User: The target is the Act minimal PKS acyl carrier protein from Actinomycetes.

Target sequence: MSTLDMPRLKEIMRATADEDTDVDWEGDLLDQPFTDMGFDSLAVLEIATSIQQRFGLVMPDEVVAELTTPRSVIDYVNAHRPATA

Starting nanobody, numbered sequentially along the chain: QVQLQESGGGLVQAGGSLRLSCKASGITKTISLFTWYRQAPGKERELVALIFDAGNKYTVDSVKGRFTISRDNVQNTVYLEMNNLKPEDTAVYYCNAYVREENENYWGQGTQVTVSS

Here is the predicted structure of the unmutated complex.
């Protein structure tokens, strides 16, 4: 069972990023809104699509709209995976 | 030890209202995400609503406008205000608390909601 962590999320974000995104990849991104890093709503949906495919979970578009920071994405993904006893 | 206790369920006539509560005890760390699920007989458990510690929240389309999720971070309690209840809302309602610092999910035992016509 894999968990999502910031290094894994950075891989997904980097794959979605283009030349116009402004990300300090070595900085602390957890509470930085995606929009402050240059990810618009479509880019965040692409990130969510990649997560759904890798983790096999459902992320409705309306939920994705509420996931404004990397922290919120990580929390949602890890909350909706099977719990370890 | 961590325990989640749902309350507020019961029998109600269609069009009625109920307010579910779920109090998490034994948790000293921030509950990152509360989620309400429900499971009707013979059906799979389904997401109803969720709310993050920052206050952002989501409610599924089938109950949108009728159910409202809220939380009290001082008392570590999540609520589900259910209005205009319909027979199809009949289910056992479960709360879940996710604690990111522990990477653990905690589940309540469930509370029955029965909506009669």
């Amino acid at each position: 069972m894999s968990t999502l962590d910031m290094p894994r999320l950075k891989e997904i974000m980097r794959a979605t990023a283009d030349e116009d995104t402004d990300v300090d990849w070595e900085g602390d991104l957890l509470d930085q809104p995606f929009t402050d890093m240059g990810f618009d709503s479509l880019a965040v949906l692409e990130i969510a699509t990649s997560i759904q495919q890798r983790f096999g979970l459902v992320m409705p578009d309306e939920v994705v709209a509420e996931l404004t920071t990397p922290r919120s994405v990580i929390d949602y993904v890890n909350a909706h995976r099977p719990a370890t006893a | 030890q961590v325990q989640l206790q749902e309350s507020g369920g019961g029998l109600v006539q269609a069009g009625g209202s109920l307010r579910l509560s779920c109090k998490a005890s034994g948790i000293t760390k921030t509950i990152s995400l509360f989620t309400w699920y429900r499971q009707a007989p013979g059906k799979e458990r389904e997401l109803v609503a969720l709310i993050f510690d920052a206050g952002n929240k989501y409610t599924v389309d089938s109950v949108k406008g009728r159910f409202t999720i809220s939380r009290d971070n001082v008392q570590n309690t999540v609520y589900l205000e259910m209005n205009n209840l319909k027979p199809e809302d009949t289910a056992v309602y479960y709360c879940n608390a996710y604690v990111r610092e522990e990477n653990e999910n905690y589940w309540g035992q469930g509370t029955q909601v029965t909506v009669s016509s």

Expert: All the structures and outcomes discussed here are computed, and none has been checked by experiment.

User: The first round is Phe52Arg in the binder's CDR2, where the phenyl ring rests against the target's Leu67 and Ser72. What happens?

Expert: The mutation is predicted to be highly deleterious. No reliable binding arrangement emerges, so there are no new contacts to describe. A flexible, charged side chain is probably a poor substitute for a ring lying against leucine.

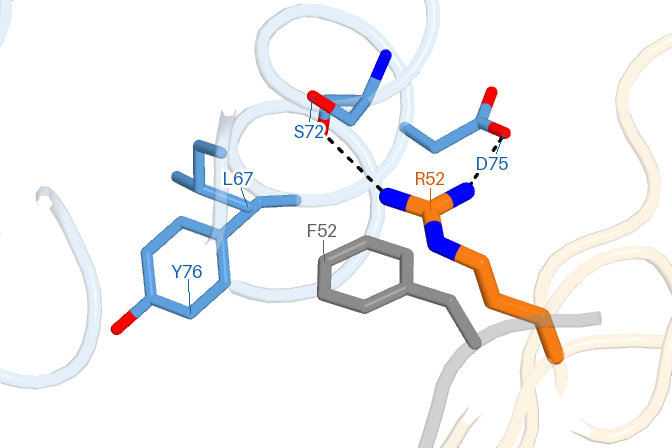
Phe52Arg, with the old side chain in gray, the new one in orange, and the target's Leu67, Ser72, Asp75 and Tyr76 in blue. The close-ups each come from a single predicted structure, whose polar contacts are dashed; only those that persist from model to model count as bonds in the text.

User: What about Phe52Gln, which puts an uncharged side chain in place of that ring beside Leu67 and Ser72?

Expert: This variant is expected to be a weaker binder, and its placement on the target is uncertain. Glutamine costs less than arginine, but its polar amide presumably cannot replace the broad hydrophobic face of phenylalanine.

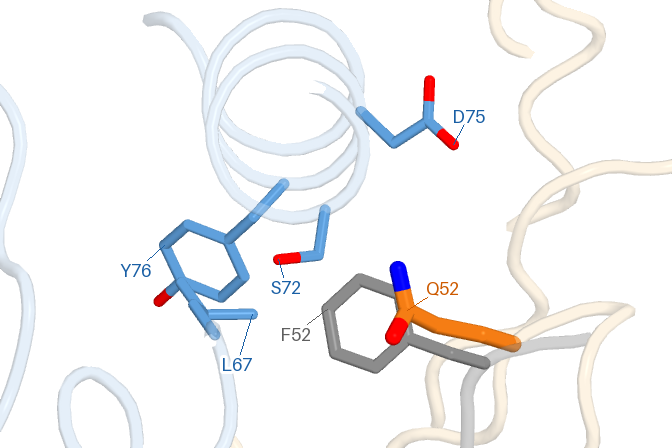
Phe52Gln near the target's Leu67, Ser72, Asp75 and Tyr76.

User: In CDR3, Arg100 forms a salt bridge with the target's Asp75 and lies against Arg71, despite their matching charges. How does Arg100Lys fare?

Expert: Predicted affinity falls sharply, and the complex cannot be modelled with confidence. Positive charge alone is evidently insufficient. Arginine's flat guanidinium group may stack against Arg71 while bonding to Asp75, a combination that lysine's compact amine would struggle to reproduce.

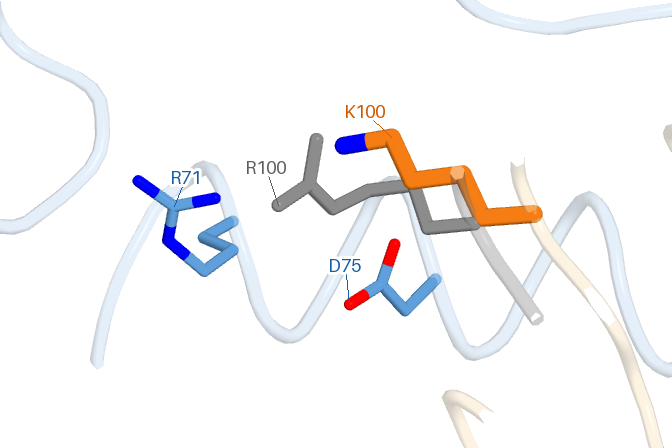
Arg100Lys with the target's Arg71 and Asp75.

User: Ser32, in CDR1, only grazes the target's Asp75. What does Ser32Thr do?

Expert: It is predicted to be neutral. Threonine sits more fully against Asp75, so there seems to be room for an extra methyl group, but the closer contact brings no clear gain. The starting design remains the baseline.

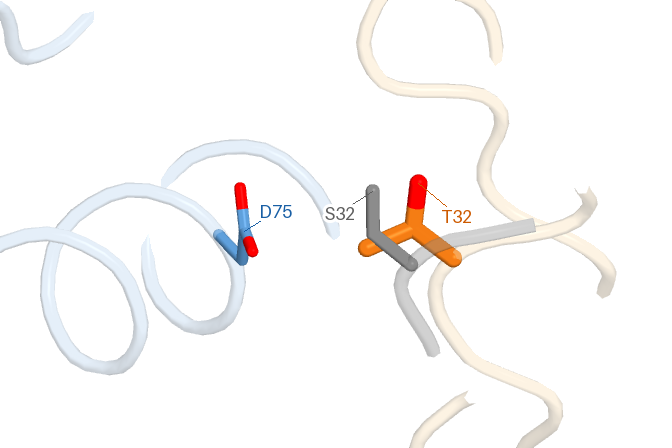
Ser32Thr beside the target's Asp75.

User: Also in CDR1, Thr35 makes only faint contact with the target's His80. What is the result of Thr35Gln?

Expert: The calculation strongly favors it, and it becomes the new baseline. Gln35 forms a hydrogen bond to His80, probably because its longer side chain spans a gap that threonine cannot. Elsewhere, the binder's Asn105 goes from resting against the target's Ala79 to hydrogen bonding with its backbone, which may contribute too.

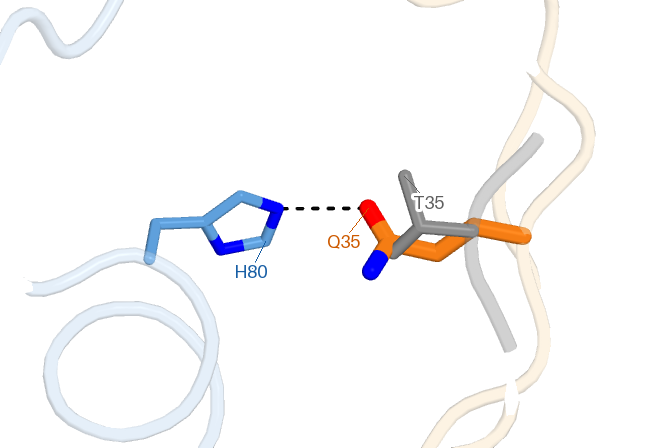
Thr35Gln and the target's His80.

User: With Gln35 in place, the next mutation is Asn105Pro, at the CDR3 residue that now bonds to the backbone of Ala79. How does it compare?

Expert: It is predicted to be harmful. Proline merely brushes the target's Ala79 and Arg81, and a new backbone hydrogen bond from the binder's Asn103 to Arg81 does not compensate. Proline may both fit this surface poorly and constrain the loop unhelpfully.

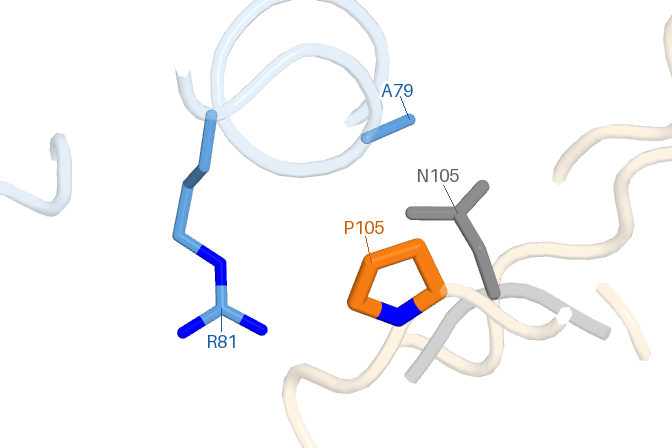
Asn105Pro near the target's Ala79 and Arg81.

User: Returning to Arg100, with its salt bridge to Asp75 and its contact with Arg71, what about Arg100His?

Expert: The swap is predicted to be harmless, though it offers no advantage and is not kept. Histidine hydrogen bonds to Asp75 and lies against the target's Arg71 and Ile74, while the binder's Asn56 gains side-by-side contact with the target's Glu66. Given the lysine result, a flat group able to donate a hydrogen bond seems to matter more than a full positive charge.

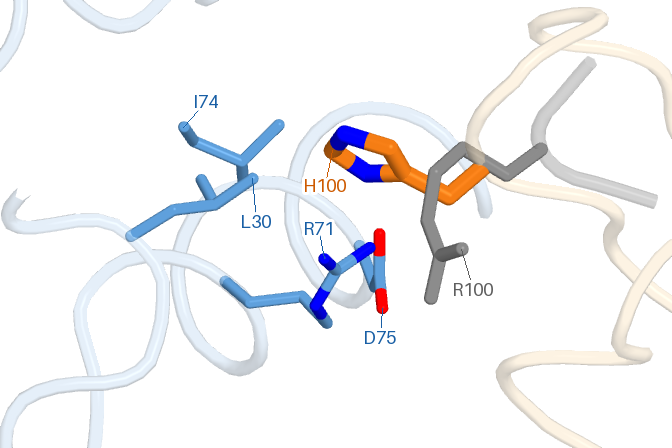
Arg100His among the target's Leu30, Arg71, Ile74 and Asp75.

User: Tyr98, in CDR3, lies across the target's Asp75, Asn78 and Ala79. What follows from Tyr98Trp?

Expert: Predicted affinity falls. Tryptophan still meets Asn78 and Ala79 but loses touch with Asp75. Its bulkier double ring probably sits less well along this helix, so being aromatic does not appear to be enough.

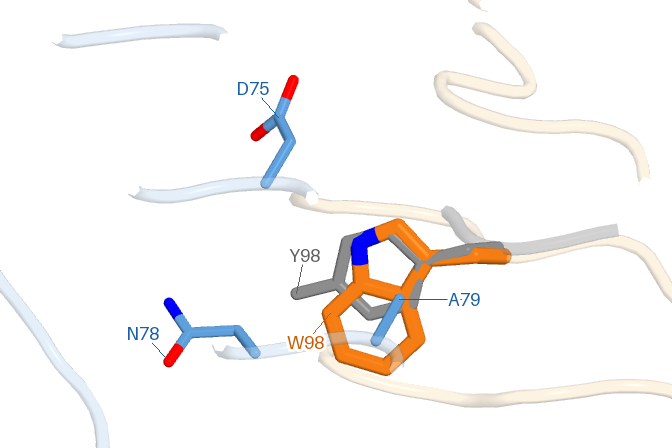
Tyr98Trp against the target's Asp75, Asn78 and Ala79.

User: And Tyr98Asp, replacing the same ring over Asp75, Asn78 and Ala79?

Expert: That is expected to be a much weaker binder, with no dependable model of the complex. Aspartate removes the ring's contact surface and would put a negative charge near the target's Asp75. Either could account for the loss.

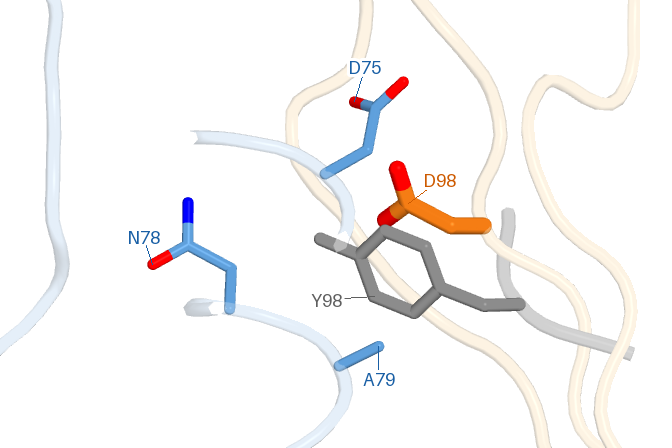
Tyr98Asp with the target's Asp75, Asn78 and Ala79.

User: Phe52Asn places a short amide where the binder's ring meets Leu67 and Ser72. What is the prediction?

Expert: It is heavily disfavored by the calculation, which finds no convincing way to seat the binder. Arginine, glutamine and asparagine all fall short here, suggesting that this patch needs a sizeable hydrophobic side chain.

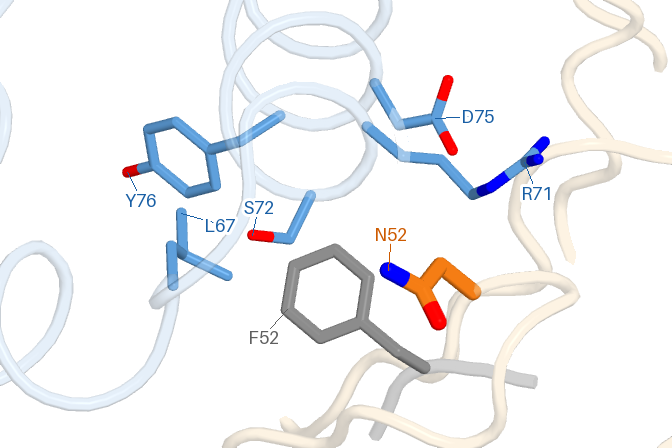
Phe52Asn near the target's Leu67, Arg71, Ser72, Asp75 and Tyr76.

User: Ser32 still has only a glancing contact with the target's Asp75. How does Ser32Lys do?

Expert: It is predicted to be very harmful, and the binding geometry becomes uncertain. Lysine could in principle pair with aspartate, but it may be too long for this space. It might also bring positive charge near the target's Arg71.

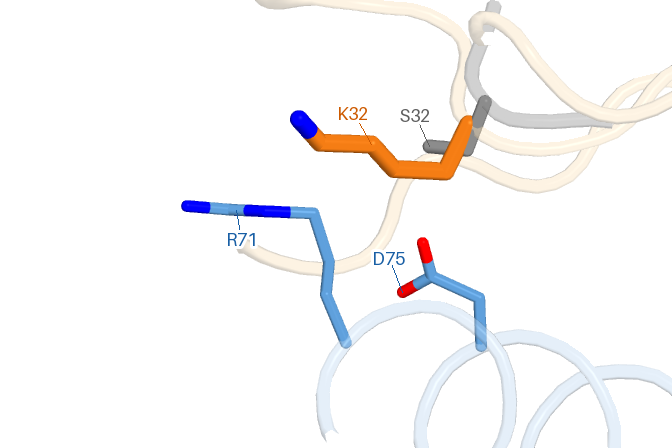
Ser32Lys with the target's Arg71 and Asp75.

User: In CDR2, Leu50 sits against the target's Tyr76. What does Leu50Ile change?

Expert: Predicted affinity holds about steady, so the baseline keeps leucine. Isoleucine preserves the Tyr76 contact. The binder's Leu33 picks up contact with the target's Ala79, while Phe52 loses its contact with Ser72. A hydrophobic side chain of the same size seems to serve equally well, with small adjustments around it.

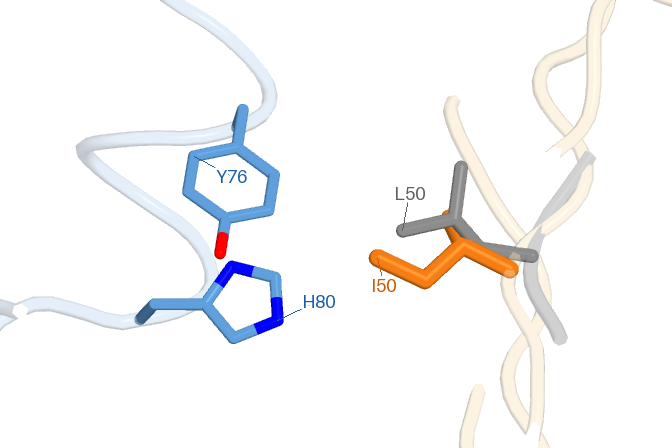
Leu50Ile beside the target's Tyr76 and His80.

User: What about Asn105Ile, at the residue that hydrogen bonds to the backbone of the target's Ala79?

Expert: The calculation neither favors nor disfavors it, and asparagine stays. Isoleucine gives up the hydrogen bond but nestles against Ala79 and Arg81. That contact plausibly offsets the lost bond, something proline's slight touch does not achieve.

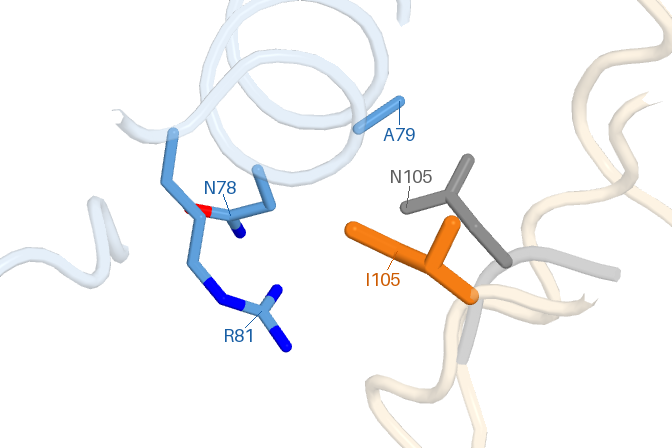
Asn105Ile with the target's Asn78, Ala79 and Arg81.

User: Asn103, in CDR3, lightly touches the target's Thr3 and Asn78. How does Asn103Asp fare?

Expert: It is predicted to be beneficial, and joins Gln35 in the baseline. Asp103 forms a salt bridge with the target's Arg81. Because aspartate and asparagine are nearly the same size, the gain most likely comes from placing a negative charge within reach of that arginine.

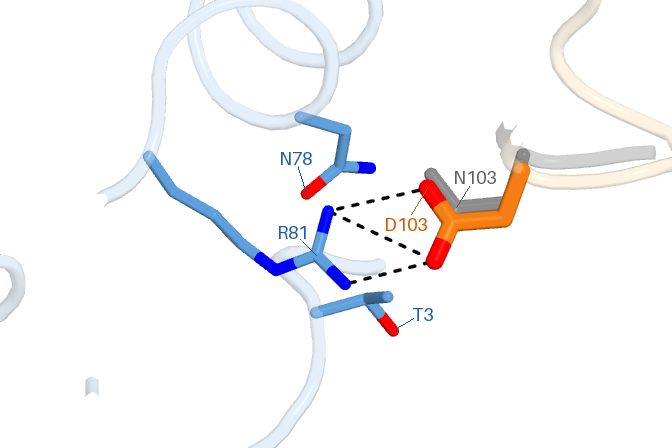
Asn103Asp near the target's Thr3, Asn78 and Arg81.

User: In this baseline, Tyr58 of CDR2 rests on the target's Glu62, Val63 and Glu66. What happens with Tyr58Phe?

Expert: The mutation is predicted to be neutral and is not carried forward. Phenylalanine touches the same residues, which suggests that the ring provides the useful contact and the hydroxyl adds little.

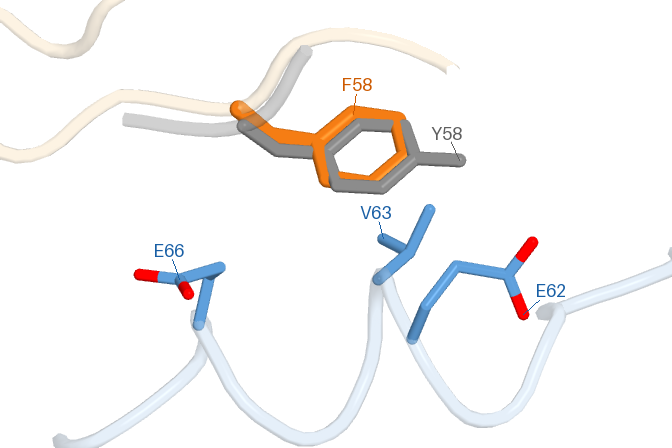
Tyr58Phe against the target's Glu62, Val63 and Glu66.

User: Tyr98 now contacts the target's Asn78 and Ala79. What is the effect of Tyr98Thr?

Expert: Predicted affinity drops steeply, and no trustworthy bound structure results. Threonine is uncharged, so losing the ring appears costly even without the repulsion aspartate might bring. With tryptophan also disfavored, the site seems to suit tyrosine's particular size and shape.

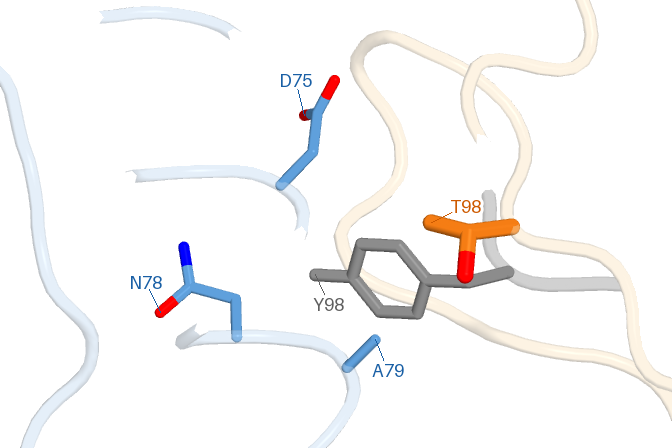
Tyr98Thr with the target's Asp75, Asn78 and Ala79.

User: Arg100 still forms its salt bridge to Asp75, with the target's Arg71 close by. What does Arg100Asp do?

Expert: A far weaker binder is expected. The salt bridge disappears, and Asp100 sits near the similarly charged Asp75 without pairing with Arg71. The binder's Asp53 is no longer close to Asp75, but any relief there is insufficient. Turning an attraction into a repulsion is the likely cause.

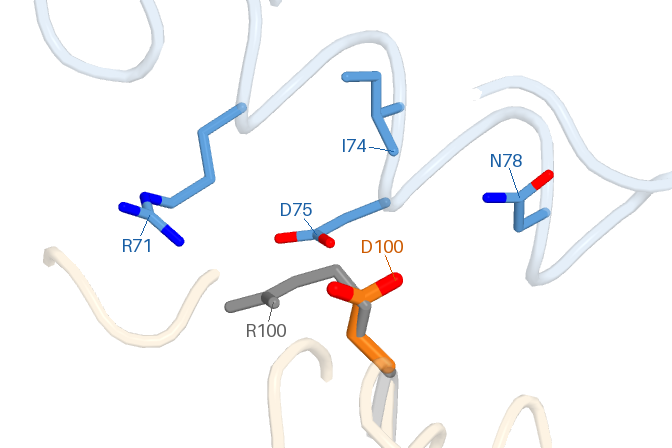
Arg100Asp among the target's Arg71, Ile74, Asp75 and Asn78.

User: Next is Leu50Ser, at the binder's contact with Tyr76. How does it compare?

Expert: It is predicted to be strongly deleterious. Serine keeps no consistent contact with the target, and the binder's Ser32 loses contact with Asp75 as well. Since isoleucine is tolerated, the probable problem is the loss of hydrophobic bulk against the tyrosine ring.

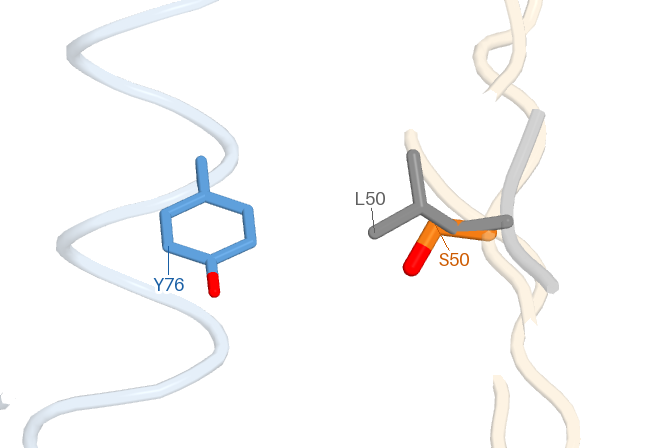
Leu50Ser and the target's Tyr76.

User: In the current baseline, Ser32 rests against the target's Asp75. What about Ser32Ala?

Expert: This variant is expected to be a stronger binder and becomes the baseline. Alanine keeps the Asp75 contact and adds no new one, so the contacts do not explain the gain. Shedding a hydroxyl that is partly buried without a good partner might help. That would fit threonine's neutral result, while lysine's points to limited room.

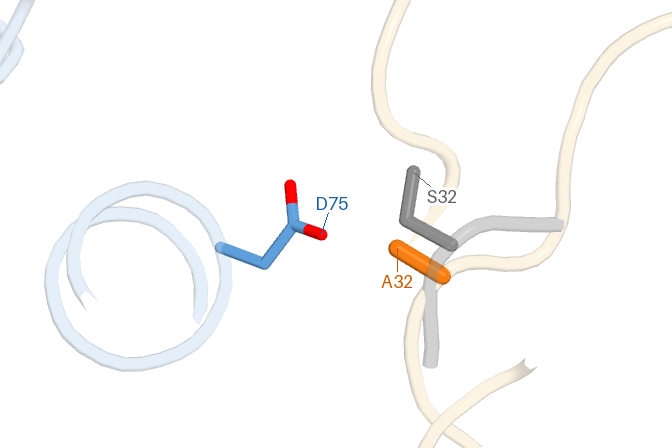
Ser32Ala beside the target's Asp75.

User: Which design is best overall, and what does this target want from a binder?

Expert: The best design carries Thr35Gln, Asn103Asp and Ser32Ala. It is predicted to bind much more strongly than the starting nanobody, and its interface is modelled with confidence.

Its sequence is: QVQLQESGGGLVQAGGSLRLSCKASGITKTIALFQWYRQAPGKERELVALIFDAGNKYTVDSVKGRFTISRDNVQNTVYLEMNNLKPEDTAVYYCNAYVREEDENYWGQGTQVTVSS

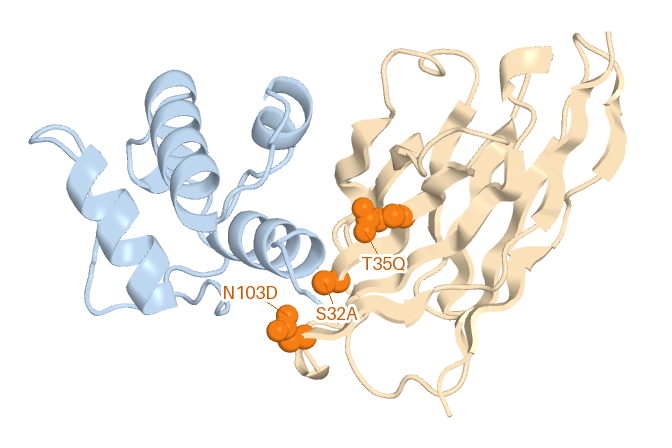
The whole final complex, with the target in pale blue, the binder in pale orange and the side chains that differ from the start as orange spheres.

The predictions favor a hydrophobic core in CDR2, with the binder's Phe52 against the target's Leu67, Ser72 and Tyr76, and leucine or isoleucine at position 50 against Tyr76. Tyrosine or phenylalanine serves at position 58, over Glu62 and Val63. In CDR3, tyrosine is the preferred residue of those tried at position 98, beside the target's Asn78 and Ala79.

Around these, the calculations favor well-matched polar partners: glutamine at binder position 35 to reach the target's His80, aspartate at 103 to pair with Arg81, and arginine or histidine at 100 to bond with Asp75 alongside Arg71. Position 32 does best with a small alanine, and 105 accepts either asparagine or isoleucine against Ala79.

The changes to avoid, according to the predictions, are polar or charged replacements for Phe52, serine at 50, much smaller or bulkier residues at 98, proline at 105 and aspartate at 100. Lysine is disfavored at both 32 and 100 despite the target's nearby Asp75, so an opposite charge appears to help only when the side chain carrying it also fits.